# A nanobody against the adenylyltransferase AadA C-terminal domain-containing protein

The target is the adenylyltransferase AadA C-terminal domain-containing protein from Actinomycetes.

Target sequence: MLITMVLMGGSSVFGPAAGEVLEPVPREDLRAALLDGVPGLLGEVETDTRNVLLTFARIWSTLVTGRIWSKDEAASWALARLPVEHRAVLVRARSIYLGLEDERWDDLQDAVWEHVGYVRRQIQAVSGSGVGYSG

Starting nanobody: QVQLVESGGGLVQAGGSLRLSCAASGFTHGIYDSYWYRQAPGKEREWVAAISNSDGETEYADSVKGRFTISRDNAKNTVYLQMNSLKPEDTAVYYCYVVSIKSYWGQGTQVTVSA

In silico complex, binder last:
């Protein structure tokens, strides 16, 4: 799955629009690209757990806010919004990403899948307005 | 320097009660969430209960709802699991799991429920 990066830039080199900024990717196109990546992520839950969890956080935060977040920022954003029972695996994913913990998941396999199910439902709920997607 | 000390496990007859404790020390950052997990022989470790330090939100696995209560004593920096109406199926090693800037497991305490 790929998350589409939005190029943000300003240029005053060519003329009157000092600080002119490229528009973000249109919301419909960004939403479609993010949703298209979800099945691939689901296939990697057990083989690339840390990146799957962090990427789900990035998808969810981008869909809600319209901003592109780093993995660390997206994890922090999601942790502030998750029910307590779904936070633990994302804390670990963030801690591993930051180099604070060693990678392991054999102690939390069921919790990982419960978390993914929850976030997937949140992604579906946020993307349901006018898209016509069901999954 | 960070320590989680679990206590309160043991052998109890079905229908009985136990109270587990997880005393936290050595943390330089606040504890945000505390959890109890359990692992029976030959099974995956499973979540039992959670409590959020920020708003007091609690949640329980369906298998223990109405029988178990998670609570926290902020003055003692200790998390409890009150286990009532225990069943043989509750037999497991119970683990405290604490979230701060990173996550920590306790060493586990054995709970054995005899028929």
């Amino acid at each position: 799955m790929l998350i589409t990066m939005v190029l943000m830039g300003g240029s005053s080199v060519f003329g009157p629009a000092a600080g002119e900024v490229l528009e973000p990717v249109p919301r419909e196109d960004l939403r479609a690209a993010l949703l298209d990546g979800v099945p691939g992520l689901l296939g990697e839950v057990e083989t690339d757990t840390r990146n799957v969890l962090l990427t789900f956080a990035r998808i969810w935060s981008t869909l809600v806010t319209g901003r592109i977040w780093s993995k660390d920022e997206a994890a922090s954003w999601a942790l502030a919004r998750l029910p307590v029972e779904h936070r633990a695996v994302l804390v670990r994913a963030r801690s591993i990403y930051l180099g604070l913990e060693d990678e392991r998941w054999d102690d939390l396999q069921d919790a990982v899948w419960e978390h993914v199910g929850y976030v997937r439902r949140q992604i579906q709920a946020v993307s349901g307005s006018g898209v016509g997607y069901s999954g | 320097q960070v320590q989680l000390v679990e206590s309160g496990g043991g052998l109890v007859q079905a229908g009985g009660s136990l109270r587990l404790s997880c005393a936290a020390s050595g943390f330089t950052h606040g504890i945000y969430d505390s959890y109890w997990y359990r692992q029976a022989p030959g099974k995956e470790r499973e979540w039992v209960a959670a409590i959020s330090n920020s708003d007091g939100e609690t949640e329980y696995a369906d298998s223990v709802k109405g029988r178990f209560t998670i609570s926290r004593d902020n003055a003692k920096n200790t998390v409890y699991l009150q286990m009532n109406s225990l069943k043989p199926e509750d037999t497991a090693v119970y683990y405290c799991y604490v979230v701060s800037i990173k996550s920590y497991w306790g060493q586990g305490t054995q709970v054995t429920v005899s028929a």

All structures and effects described here come from computation, and none was measured in an experiment.

## CDR2 and the target's Arg87

What does E57S do to the starting design, our baseline? Predicted affinity falls. The nanobody's Glu57 (numbered sequentially along the chain) rests against target Val84 and forms a salt bridge with Arg87, though it also lies near the like-charged Glu85. The mutant cannot be placed reliably, which suggests that the salt bridge is worth more than the repulsion costs.

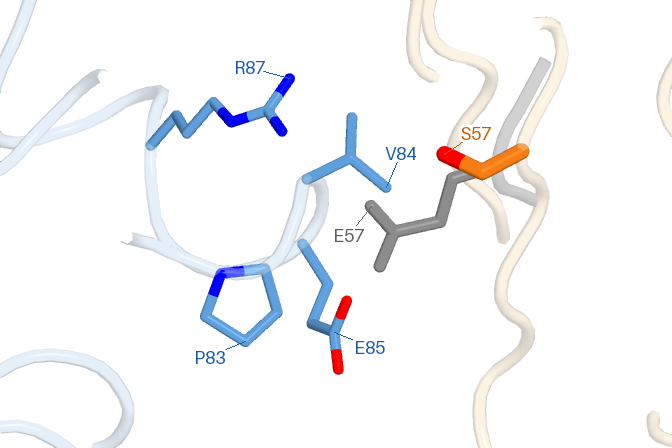
E57S near target Val84, Glu85 and Arg87, with the old side chain gray, the new one orange and target residues blue. Each close-up shows one of several predicted models, with close polar atoms joined by dashes; the text follows the consensus of the predictions, so the two can differ.

## CDR3 and CDR1 along the target's helix

How does Y97D fare? It is predicted to destabilize the complex. In CDR3, Tyr97 lies against target Ala88, and with aspartate the binding mode becomes uncertain. A short, charged side chain is probably a poor substitute for a ring covering a small nonpolar residue.

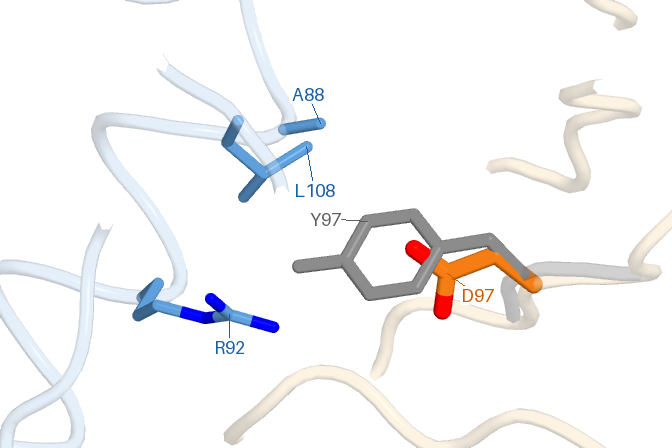
Y97D laid onto the earlier pose, with target Ala88, Arg92 and Leu108.

What about S103V, further along CDR3? Predicted binding is reduced. Ser103 hydrogen-bonds to target Glu101 through both backbone and side chain, whereas the mutant has no dependable placement. Valine removes the hydroxyl and adds a branched group, and this mutant alone cannot tell us which matters.

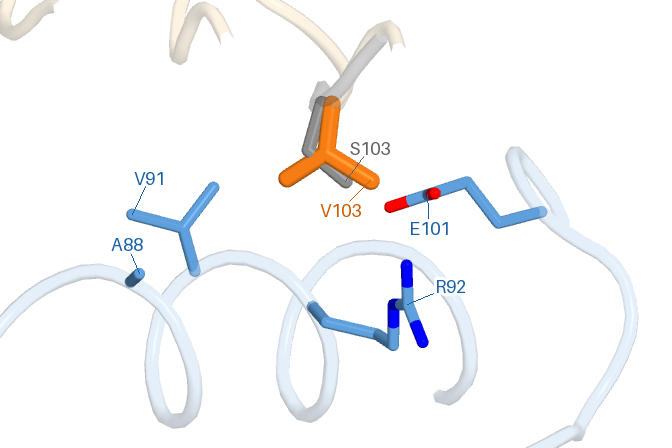
S103V laid onto the earlier pose, with target Val91, Arg92 and Glu101.

What happens with V99R? Predicted affinity is lower. Val99 of CDR3 makes a hydrophobic contact with target Val91, and the arginine mutant settles into no clear orientation. A long, charged side chain plausibly fits badly on this nonpolar spot.

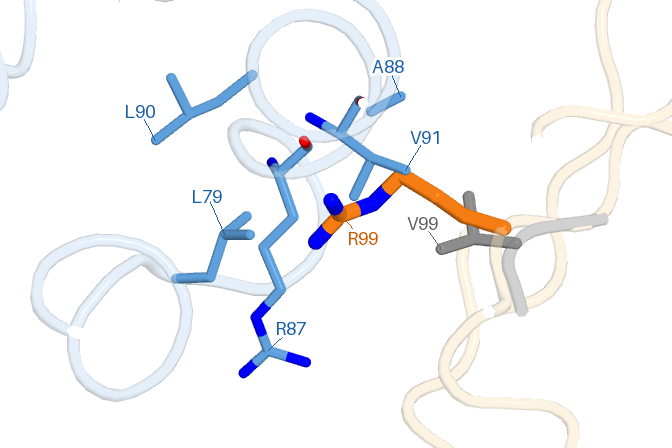
V99R laid onto the earlier pose, with target Arg87, Ala88 and Val91.

How does the complex respond to I101Y? The modelled interface deteriorates, and the mutant's position on the target is unclear. Ile101 of CDR3 hydrogen-bonds to target Ser95 through its backbone. Tyrosine could in principle do the same, so the contacts do not explain the result.

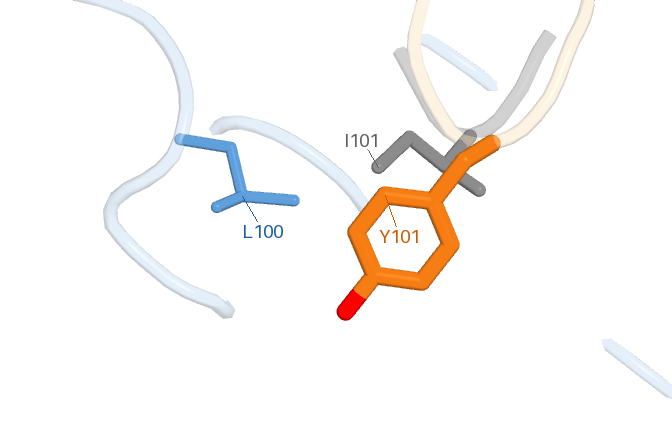
I101Y beside target Leu100.

What does Y35N do in CDR1? Predicted affinity drops. Tyr35 covers target Val84 and Ala88 and hydrogen-bonds to the Val84 backbone. Asparagine, which yields no trustworthy model of the complex, can form hydrogen bonds but likely lacks the reach and flat surface to do both jobs.

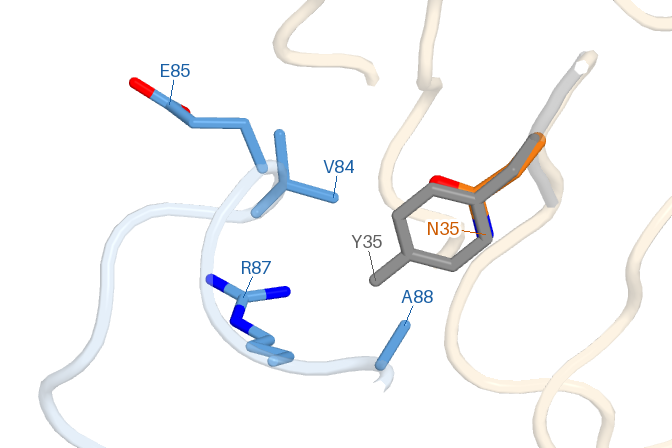
Y35N laid onto the earlier pose, with target Val84, Glu85 and Ala88.

## Around the target's Glu85 and Glu101

What is the effect of E59K in CDR2? Predicted affinity rises sharply, and this mutant becomes the baseline. Glu59 presses against target Glu85, placing two negative charges together. Lys59 keeps that contact, forms a salt bridge with Glu85 and also leans on Val84. Turning repulsion into attraction is the likely source of the gain.

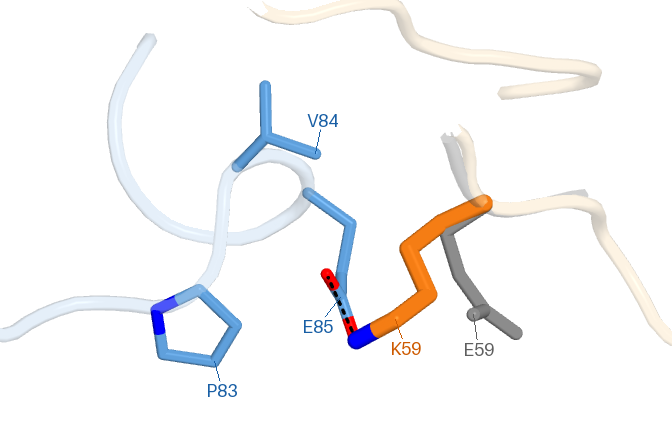
E59K with target Pro83, Val84 and Glu85.

How does K102H in CDR3 compare with this baseline? It is predicted to destabilize the complex severely. Lys102 runs along target Leu100 and Glu101 and hydrogen-bonds to the Leu100 backbone, while the histidine mutant has no well-defined docking position. Shorter and mostly uncharged, histidine probably cannot match lysine's reach or its attraction to an acidic neighbour.

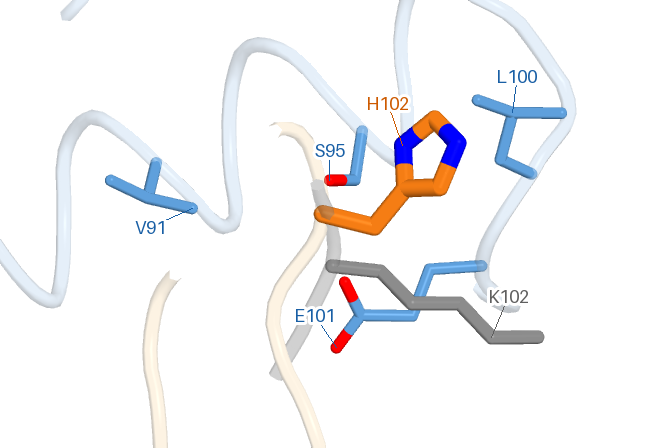
K102H with target Ser95, Leu100 and Glu101.

## CDR2 by the target's Leu79 and Arg87, and CDR3 by Glu101

What does E57S do with Lys59 in place? Predicted binding is again reduced. Ser57 only grazes target Val84, and the salt bridge to Arg87 is gone. As before, relieving the repulsion from target Glu85 does not seem to repay the loss.

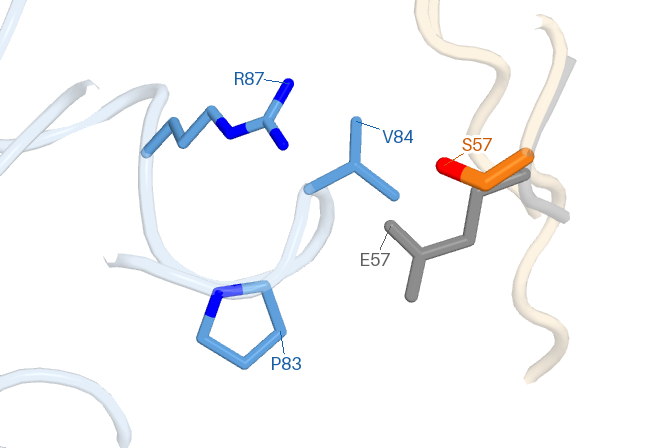
E57S with target Pro83, Val84 and Arg87.

What comes of the pair S54R/S100N? Predicted binding is improved, and both changes join the baseline. Ser54 in CDR2 has no consistent contact, but Arg54 hydrogen-bonds to the backbone of target Leu79 and lies along Arg87, despite their shared charge. Position 100 in CDR3 only brushes target Val91, before and after. Meanwhile, the nanobody's Glu57 loses its Val84 contact and Arg87 salt bridge and is no longer close to Glu85. The new contacts point toward Arg54, but neither change is tested alone, so the credit stays with the pair.

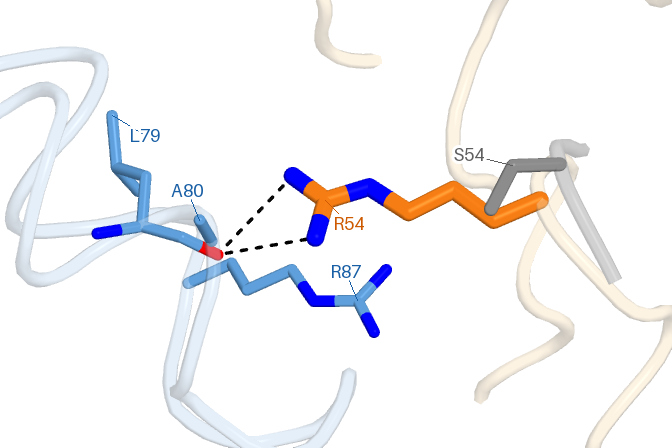
S54R with target Leu79, Ala80 and Arg87.

What does S103G do? Predicted affinity is higher, so glycine is carried forward. The hydrogen bonds from Ser103 to target Glu101 give way to a faint contact, and the nanobody's Val99 loses a contact it has in the baseline with target Ala88. These losses do not explain the gain. Since valine lowers predicted affinity here and glycine raises it, small size or backbone freedom may matter more than the hydroxyl.

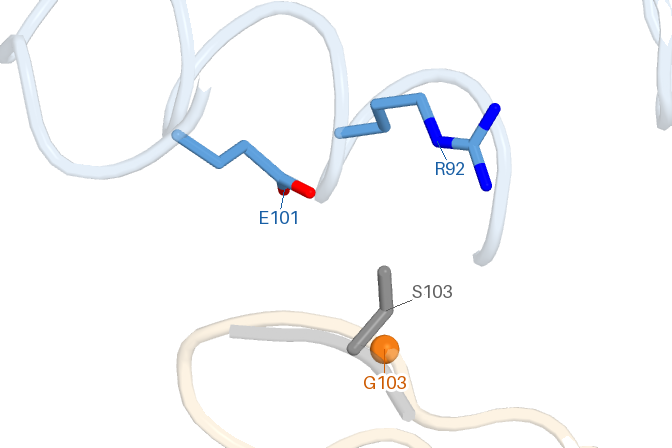
S103G with target Arg92 and Glu101.

How does R54W fare? Predicted affinity falls steeply. Tryptophan loses the hydrogen bond from Arg54 to the target's Leu79 backbone and hardly reaches Arg87. The nanobody's Glu57 returns to Val84 and its salt bridge with Arg87, but also to the vicinity of Glu85. A rigid ring apparently cannot stand in for a long, flexible hydrogen-bond donor.

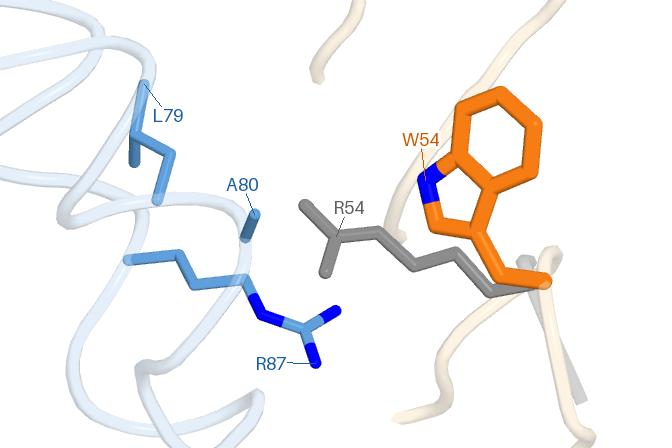
R54W with target Leu79, Ala80 and Arg87.

And I51L/R54I, both in CDR2? The modelled interface deteriorates badly, leaving the binding mode unresolved. In the baseline, Ile51 is only marginally in contact with target Val84, while Arg54 engages Leu79 and Arg87. Isoleucine at 54 has no side-chain donor, which fits the tryptophan result, but leucine at 51 could also disturb the loop, and the effects cannot be separated.

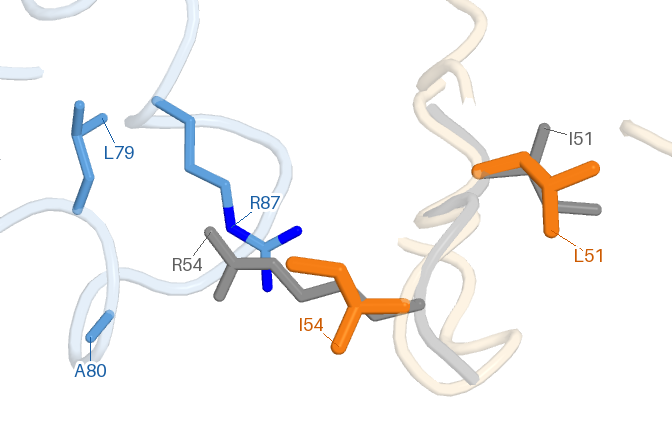
I51L/R54I laid onto the earlier pose, with target Leu79, Ala80 and Arg87.

What does S52D bring to CDR2? Predicted binding is essentially unchanged, and the baseline keeps serine. Ser52 touches target Val84 and hydrogen-bonds to Arg87. Asp52 keeps the Val84 contact and forms a salt bridge with Arg87, as Glu57 now does again. However, the nanobody's Arg54 loses its Leu79 hydrogen bond and its packing against Arg87. The gains and losses seem to cancel, as though these CDR2 side chains compete for the same target arginine.

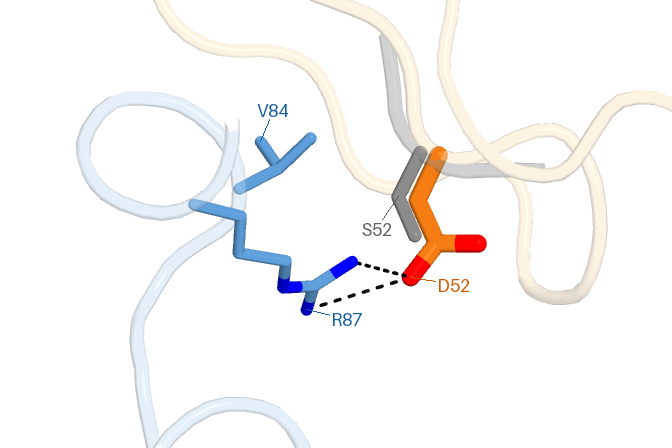
S52D with target Val84 and Arg87.

## CDR1 over the target's Val84 and Ala88

What happens with Y35V/G103A? Predicted affinity is far lower, and no reliable arrangement of the complex emerges. Valine cannot supply Tyr35's hydrogen bond to the target's Val84 backbone and offers less surface to cover Val84 and Ala88. Alanine adds a methyl group where Gly103 skims target Glu101. Either change, or both, could be responsible.

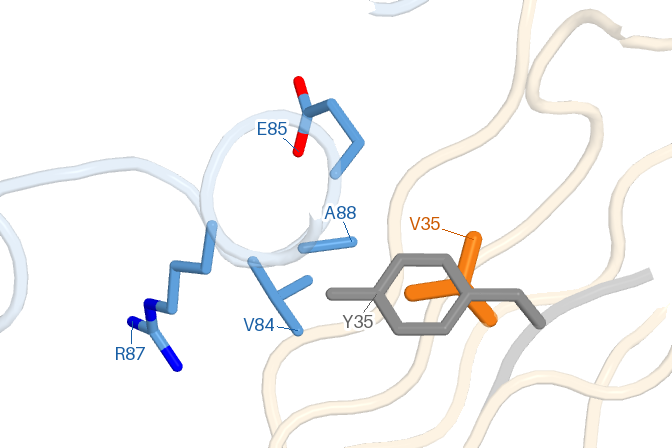
Y35V with target Val84, Glu85 and Ala88.

What does Y35R do on its own? It is predicted to destabilize the complex strongly, and the nanobody's placement is again uncertain. Arginine is long and can donate hydrogen bonds, but it brings a charge where Tyr35 covers nonpolar target Val84 and Ala88. Together with the asparagine mutant, this suggests that the site needs tyrosine's combination of ring and hydroxyl.

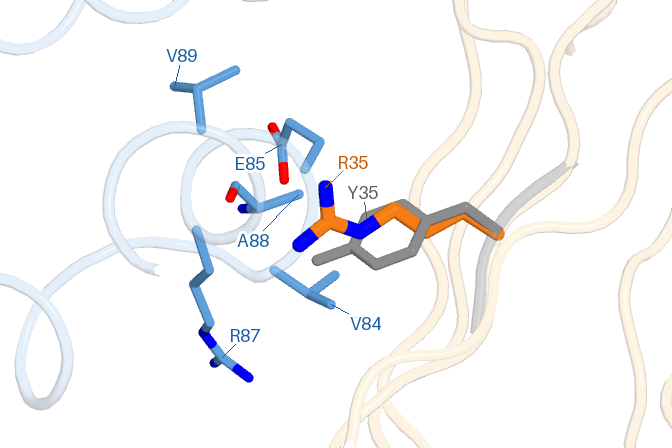
Y35R laid onto the earlier pose, with target Val84, Arg87 and Ala88.

## What this target wants from a binder

The best design carries S54R/E59K/S100N/S103G. Its predicted affinity is far higher than that of the starting nanobody, and its interface is modelled with confidence.

Final nanobody: QVQLVESGGGLVQAGGSLRLSCAASGFTHGIYDSYWYRQAPGKEREWVAAISNRDGETKYADSVKGRFTISRDNAKNTVYLQMNSLKPEDTAVYYCYVVNIKGYWGQGTQVTVSA

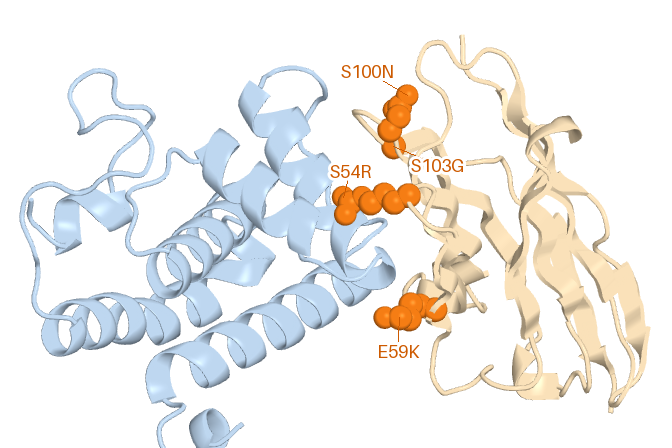
The final complex, with the target pale blue, the nanobody pale orange and the side chains that differ from the start as orange spheres.

The predictions favor covering the target's nonpolar Val84, Ala88 and Val91 with Tyr35 and a small hydrophobic residue such as Val99. They also favor keeping Tyr97, which hydrogen-bonds to target Arg92 in the final model, and Ile101, although the reason for the latter is unclear.

Around this patch, they favor lysine at 59 facing target Glu85, the largest predicted gain, and lysine at 102 beside target Glu101. Position 54 does best with arginine, which reaches the target's Leu79 backbone and arrives together with Asn100. Position 103 does best with glycine. Target Arg87 is met by the nanobody's Asp33 and Ser52, and an extra acid at 52 brings no net predicted gain.

The framework contributes too, although these positions are untested. Trp47 lies against target Glu85, Tyr37 and Trp105 against Leu108, and Glu44 against Asp110, while Trp105 also hydrogen-bonds to Asp107.

The predictions argue against an acid at 59, charged replacements at 35, 97 or 99, histidine at 102, a large hydrophobic residue at 54 and a branched one at 103. They also disfavor shortening Tyr35, or trimming Glu57 to serine, at least while position 54 is still serine.